# Shaping a minibinder against SinR

The target is SinR, a helix-turn-helix transcriptional regulator from Peptococcaceae bacterium CEB3. Its binding site is a largely helical surface where small and hydrophobic side chains are bordered by charged ones.

Target sequence: MNNTIGQRLARLRDEKGLSQTALAELVGTTDKYINDIEHGRPGGIALLAKIAAVLDVPLEEVYRKGKKEGENMEKQTLIEINGCVETDLSHDQWLDKFIDWLESRGEYFNGGTKDITDEQE

The starting minibinder, 67 residues long: QSARERLIRRLARNFARMLETGDYEIFRGFSDDELYRFFAEVFPGNPEAARYFVRLFIEAIRRIRSQ

The two are predicted to dock like this:
């Protein structure tokens, strides 16, 4: 196919009847990040492995070590983030700003975020 | 619980199949440290599964390189 990896991911997701939001919830990320990946942003291999598992396809159908993603082949610092954020923003507002900040630096967050204050029982 | 548990099972099954069939070329350029980080991210909160697959994939990648 002459489609990008992101376009292939969108097609596979649609064939499974999943919205970007539903896929994001299943793999533990944001719908914004799913949308960015579908529009050509490189996705981290761990997130793409989860996406491939949800879509029931081999990982190599949604991930390639491409020239544009050659940055994934170079050694980069990986930072694990554990903890909670206290904020007066909504989850989506905060995450949008966090992702925007990372994008401005050419960096990626390959994790999930979840609002844990709402409806706690 | 069941959706996240199903995802974890599918991931484990997919990696086991990769090891069984030899279809792990995608990891050829990974260092041991990159493999550790990858499986830790894939199995958050399940370090035993992560360690299990990390050890197996390190050995598998070494076989690719020894050829």
């Amino acid at each position: 196919m002459n489609n990008t990896i992101g376009q292939r991911l969108a097609r596979l997701r649609d064939e499974k009847g999943l919205s970007q939001t539903a896929l994001a919830e299943l793999v533990g990320t944001t719908d914004k990040y799913i949308n960015d990946i579908e529009h050509g942003r490189p996705g981290g291999i761990a997130l793409l492995a989860k996406i491939a598992a949800v879509l029931d396809v081999p990982l190599e159908e949604v991930y390639r070590k491409g020239k544009k993603e050659g940055e994934n082949m170079e050694k980069q610092t990986l930072i694990e983030i554990n903890g909670c954020v206290e904020t007066d923003l909504s989850h989506d507002q905060w995450l949008d700003k966090f992702i925007d900040w990372l994008e401005s630096r050419g960096e990626y967050f390959n994790g999930g975020t979840k609002d844990i204050t709402d409806e706690q029982e | 619980q069941s959706a996240r548990e199903r995802l974890i099972r599918r991931l484990a099954r997919n990696f086991a199949r990769m090891l069984e069939t030899g279809d792990y070329e995608i990891f050829r350029g990974f260092s041991d440290d990159e493999l550790y980080r990858f499986f830790a991210e894939v199995f958050p909160g399940n370090p035993e599964a992560a360690r299990y697959f990390v050890r197996l994939f390190i050995e598998a990648i070494r076989r690719i390189r020894s050829q």

At the outset, the binder's first helix lays L7, R10 and L11 around target A53. Its second helix rests I26 against target L59 and Y63, and its third covers target I45, A46 and A49 with F38.

Every structure and binding effect here is computed by a model, not measured. Each variant is compared with its parent, the best design so far.

## The second helix and the third helix's surroundings

Binder I26 lies against target L59 and Y63, while R37, in helix 3, has no stable partner. Should I26L+R37M be avoided?

Prediction: Yes, binding drops, and the parent stays. The new leucine keeps both contacts and adds target E60, while M37 remains unengaged. The contacts don't explain the loss, and neither mutation can be singled out.

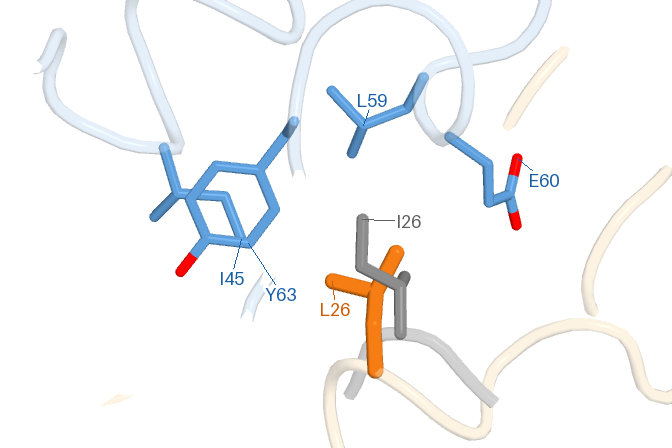
I26L beside target I45, L59, E60 and Y63, with the old side chain gray, the new one orange and target residues blue. Dashes in these pictures mark polar contacts in a single prediction; the text counts only contacts that most of the models share.

P44 sits in the binder loop after helix 3, without a lasting target contact. If the binder carried P44E, would its binding get stronger?

Prediction: Yes, it would get stronger, and P44E is carried forward. The glutamate makes no lasting contact either. Attraction to nearby target K50 or a change in loop flexibility might account for the gain.

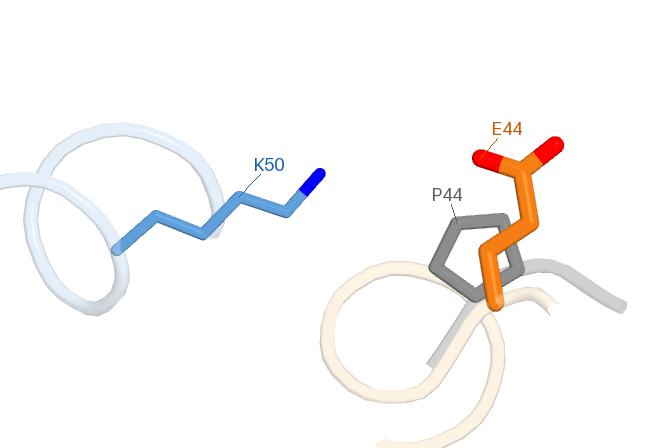
P44E with target K50.

Binder R37 still has no stable partner on the target. In what direction, if any, would R37N move binding?

Prediction: No direction; it stays put. The asparagine is equally uninvolved, as suits a position outside the interface, and the parent keeps R37.

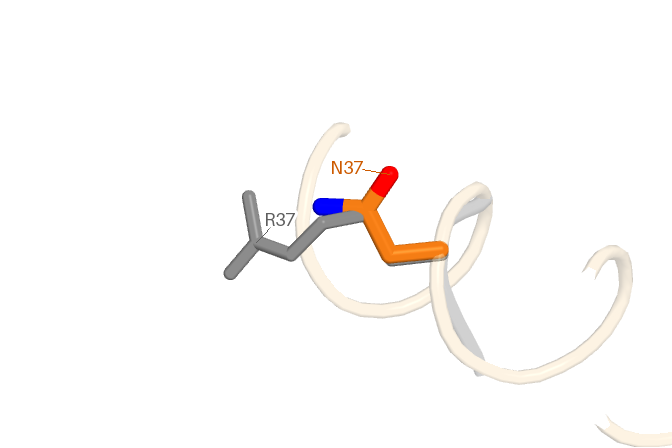
R37N, with no target residue near enough to draw.

## Along the first helix

Binder R10 rests on target A53 and hydrogen-bonds to the backbone of A53 and V54. One turn along, N14 only grazes target A53 and V57. Does R10L+N14H weaken or strengthen binding?

Prediction: It strengthens binding, and both mutations join the parent. L10 lies against target A53 and V54, and H14 settles onto A52, A53 and P58. Closer packing over this nonpolar patch seems to outweigh the lost hydrogen bonds, along with the lost contacts of binder L11 with target A49 and binder M18 with target L59. The credit belongs to the pair.

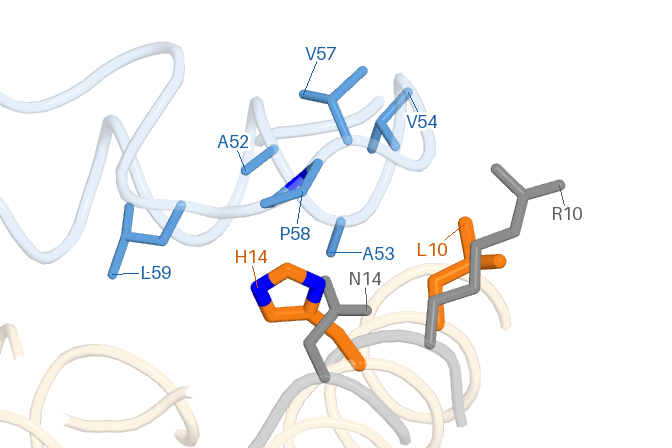
R10L+N14H against target A52, A53, V54, V57, P58 and L59.

Near the start of helix 1, binder A3 brushes target L26. Is A3P deleterious to binding?

Prediction: No, it is neutral, and the parent is unchanged. P3 touches target L26 just as lightly, while binder M18 regains target L59. Proline is often tolerated in a helix's first turn, where no backbone NH is needed for helical hydrogen bonds, which may explain the lack of a penalty.

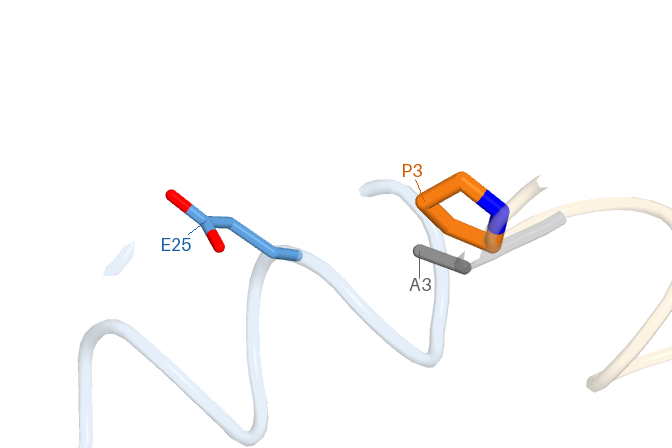
A3P with target E25.

Binder L10 and H14 cover target A52, A53, V54 and P58 between them. How should the L10E+H14Q variant be ranked against the parent?

Prediction: Below the parent, so it is set aside. E10 keeps target A53 but loses V54 and brings a negative charge close to D56. Q14 merely skims the surface that histidine leaned on. Charge repulsion and looser packing are both plausible causes.

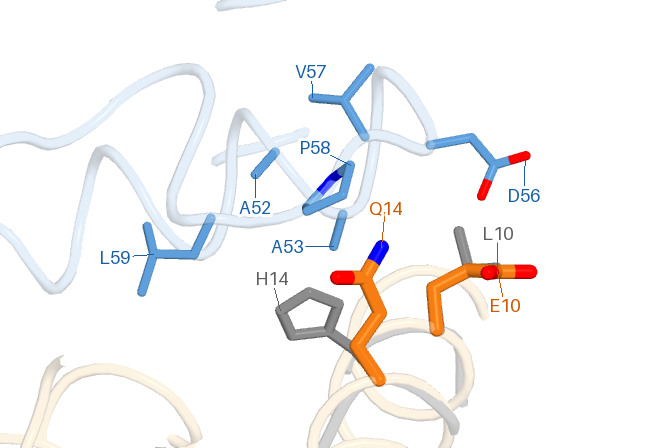
L10E+H14Q near target A52, A53, D56 and P58, with the old binder laid onto the new pose.

## The charged rim and the hydrophobic center

Two binder residues sit near like charges: R4 in helix 1 by target K50, and D23 in a loop by target E60. Should R4E+D23N be avoided?

Prediction: Not necessarily; it's neutral, and the parent stays. E4 finds no stable partner, while N23 hydrogen-bonds to target E60. Removing both apparent repulsions brings no net gain, perhaps because water already screens these charges.

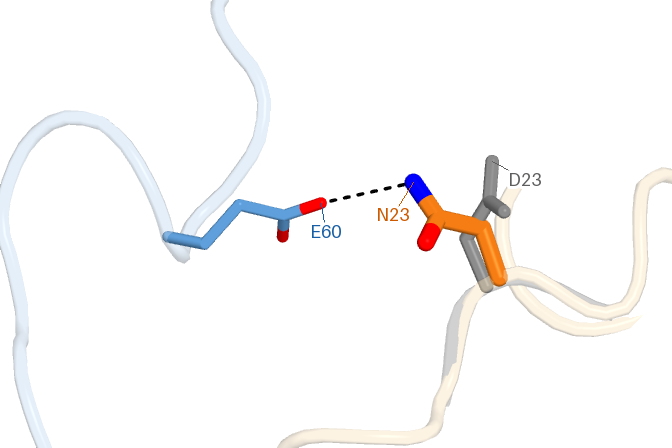
D23N with target E60.

Binder G29, in a loop, lightly touches target K65, while F38 in helix 3 covers target I45, A46 and A49. If the binder carried G29Y+F38Y, would its binding get stronger?

Prediction: No, it would weaken sharply, and the variant is dropped. The model cannot place this binder reliably, so there are no new contacts to read. A hydroxyl at position 38 may be costly to bury on a nonpolar patch, or the loop may not accommodate a bulky ring at 29.

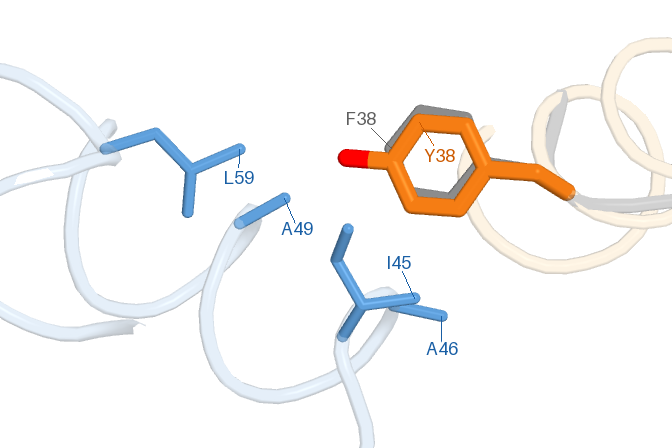
F38Y near target I45, A46, A49 and L59, with the variant laid onto the parent's pose.

Binder L10 spans target A53 and V54, and F38 spans target I45, A46 and A49. In what direction, if any, would L10V+F38V move binding?

Prediction: Steeply downward, so the parent stands. V10 reaches only target A53, and V38 only I45. The binder shifts, separating its L7 from target K50, L11 from A53 and H14 from A52. Valine is shorter and less suited to helices than either original residue, so the pair probably leaves the interface underfilled.

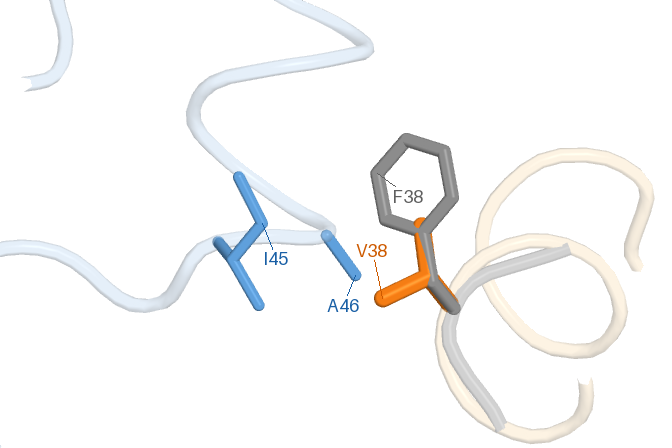
F38V near target I45 and A46, with the old binder laid onto the new pose.

## The ends of the first helix and the loops

Binder A3 and R6, both early in helix 1, make only glancing contact with target L26. Does A3P+R6I weaken or strengthen binding?

Prediction: It strengthens binding, and this variant becomes the parent. P3 now sits against target E25 and L26, and I6 also presses on that leucine, extending the hydrophobic interface. Since A3P alone is neutral on the same parent, the gain appears to need isoleucine, either by itself or together with proline.

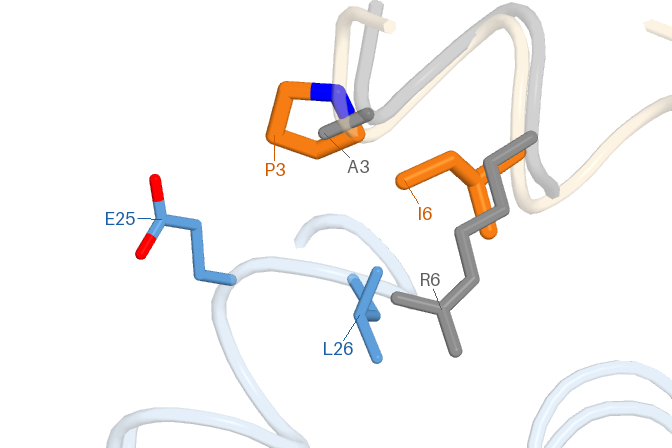
A3P+R6I against target E25 and L26, with the old binder laid onto the new pose.

At the far end of helix 1, binder E20 has no regular target contact, and loop residue G29 grazes target K65. Is E20R+G29D deleterious to binding?

Prediction: No, it is neutral, and neither mutation is kept. R20 stays unengaged, and binder M18 picks up target L59. Despite its opposite charge, D29 only grazes K65. Position 29 evidently does not require glycine.

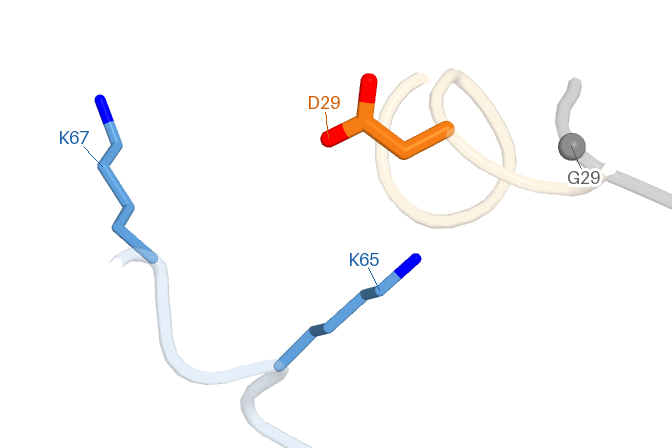
G29D with target K65 and K67.

Binder R4 remains near the like charge of target K50, while loop residue G45 has no stable partner. How should the R4A+G45N variant be ranked against the parent?

Prediction: Level with the parent, which is retained. Neither new side chain engages the target. Elsewhere, binder E44 forms a salt bridge with target K50 and binder M18 meets target L59, so extra contacts need not improve predicted binding.

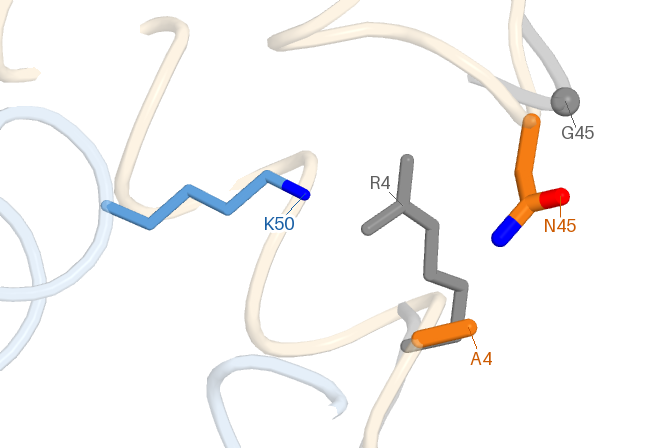
R4A+G45N with target K50.

## The fourth helix and the interface's flanks

Binder D23 lies near the negative charge of target E60, and the binder's own V54, in helix 4, makes no lasting target contact. Should D23S+V54A be avoided?

Prediction: Not necessarily; it's neutral, and the parent stays. S23 brushes target E60, the new alanine has no partner, and binder R4 is no longer close to target K50. Again, these like-charge pairs seem to cost little.

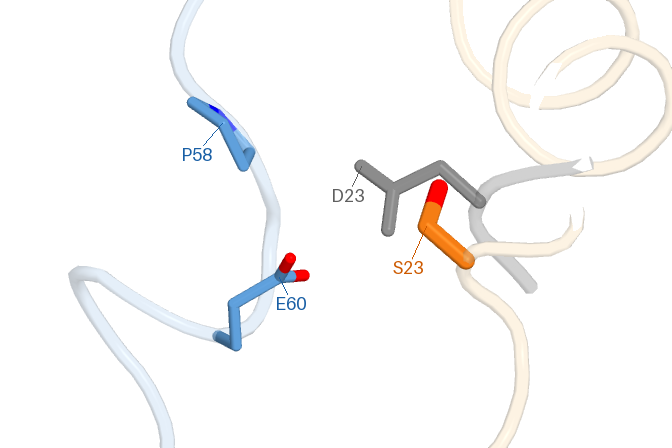
D23S with target P58 and E60.

Neither binder A12 in helix 1 nor I61 in helix 4 consistently touches the target. If the binder carried A12S+I61V, would its binding get stronger?

Prediction: No, it would stay about the same, and the pair is not adopted. Both replacements remain out of contact, and they are probably mild enough to leave the fold intact.

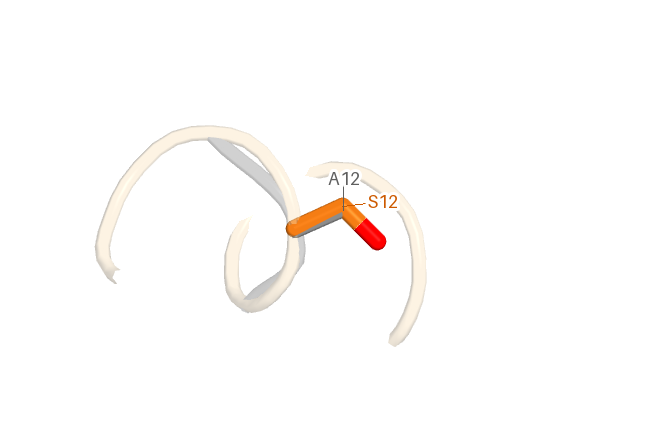
A12S, with the old binder laid onto the new pose and no target residue near enough to draw.

In helix 1, binder R4 neighbors target K50, and F15 just reaches target A49. In what direction, if any, would R4L+F15H move binding?

Prediction: Far downward, and the variant is discarded. No dependable bound arrangement emerges. Other variants tolerate glutamate or alanine at position 4, so suspicion falls on F15H: the phenylalanine may support the binder's core behind the interface, a job less suited to polar histidine. Harm from the leucine cannot be excluded.

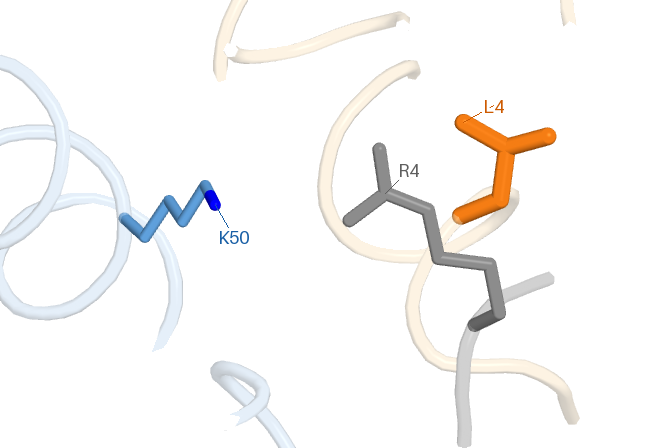
R4L near target K50, with the variant laid onto the parent's pose.

Binder I64, late in helix 4, has no persistent target contact. Does I64L weaken or strengthen binding?

Prediction: Neither; it's steady, and the parent keeps isoleucine. L64 also stays off the target, although binder M18 regains target L59. A conservative swap away from the interface probably changes little.

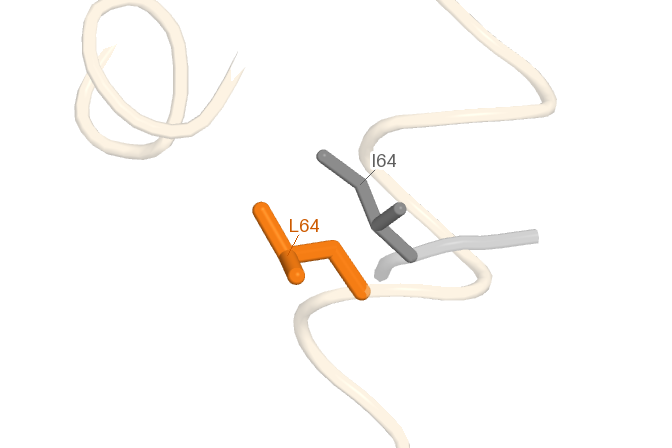
I64L, with no target residue near enough to draw.

## The whole interface

The best design carries A3P+R6I+R10L+N14H+P44E. It is predicted to bind far better than the starting design, with a confidently modelled interface.

Final sequence: QSPREILIRLLARHFARMLETGDYEIFRGFSDDELYRFFAEVFEGNPEAARYFVRLFIEAIRRIRSQ

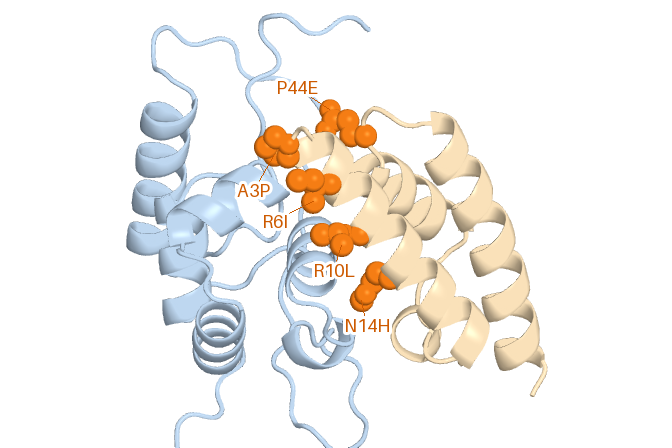
The final complex, with the target pale blue, the binder pale orange and side chains that differ from the start shown as orange spheres.

The predictions favor a long, mostly nonpolar face on the binder's first helix. P3 and I6 meet target L26, while L7 lies on target V27 and K50, and L11 on K50 and A53. Leucine at 10 and a histidine ring at 14 together cover target A52, A53, V54 and P58. Alongside them, binder R13 and R17 form salt bridges with target D56, though no variant tests their worth.

The rest of the site appears to want substantial hydrophobic side chains: binder F38 over target I45, A46 and A49, flanked by binder F30 and V42, with binder I26 against target L59 and Y63. At binder position 44, the predictions prefer glutamate to proline, even without a stable contact.

They disfavor shrinking positions 10 and 38 together, or pairing an acid at 10 with glutamine at 14. G29Y+F38Y, R4L+F15H and, less severely, I26L+R37M also fare poorly, so keeping F15, I26 and F38 is the cautious choice, although each is changed only as part of a pair. Relieving like charges at the rim or making modest swaps in helix 4 leaves predicted binding about where it was.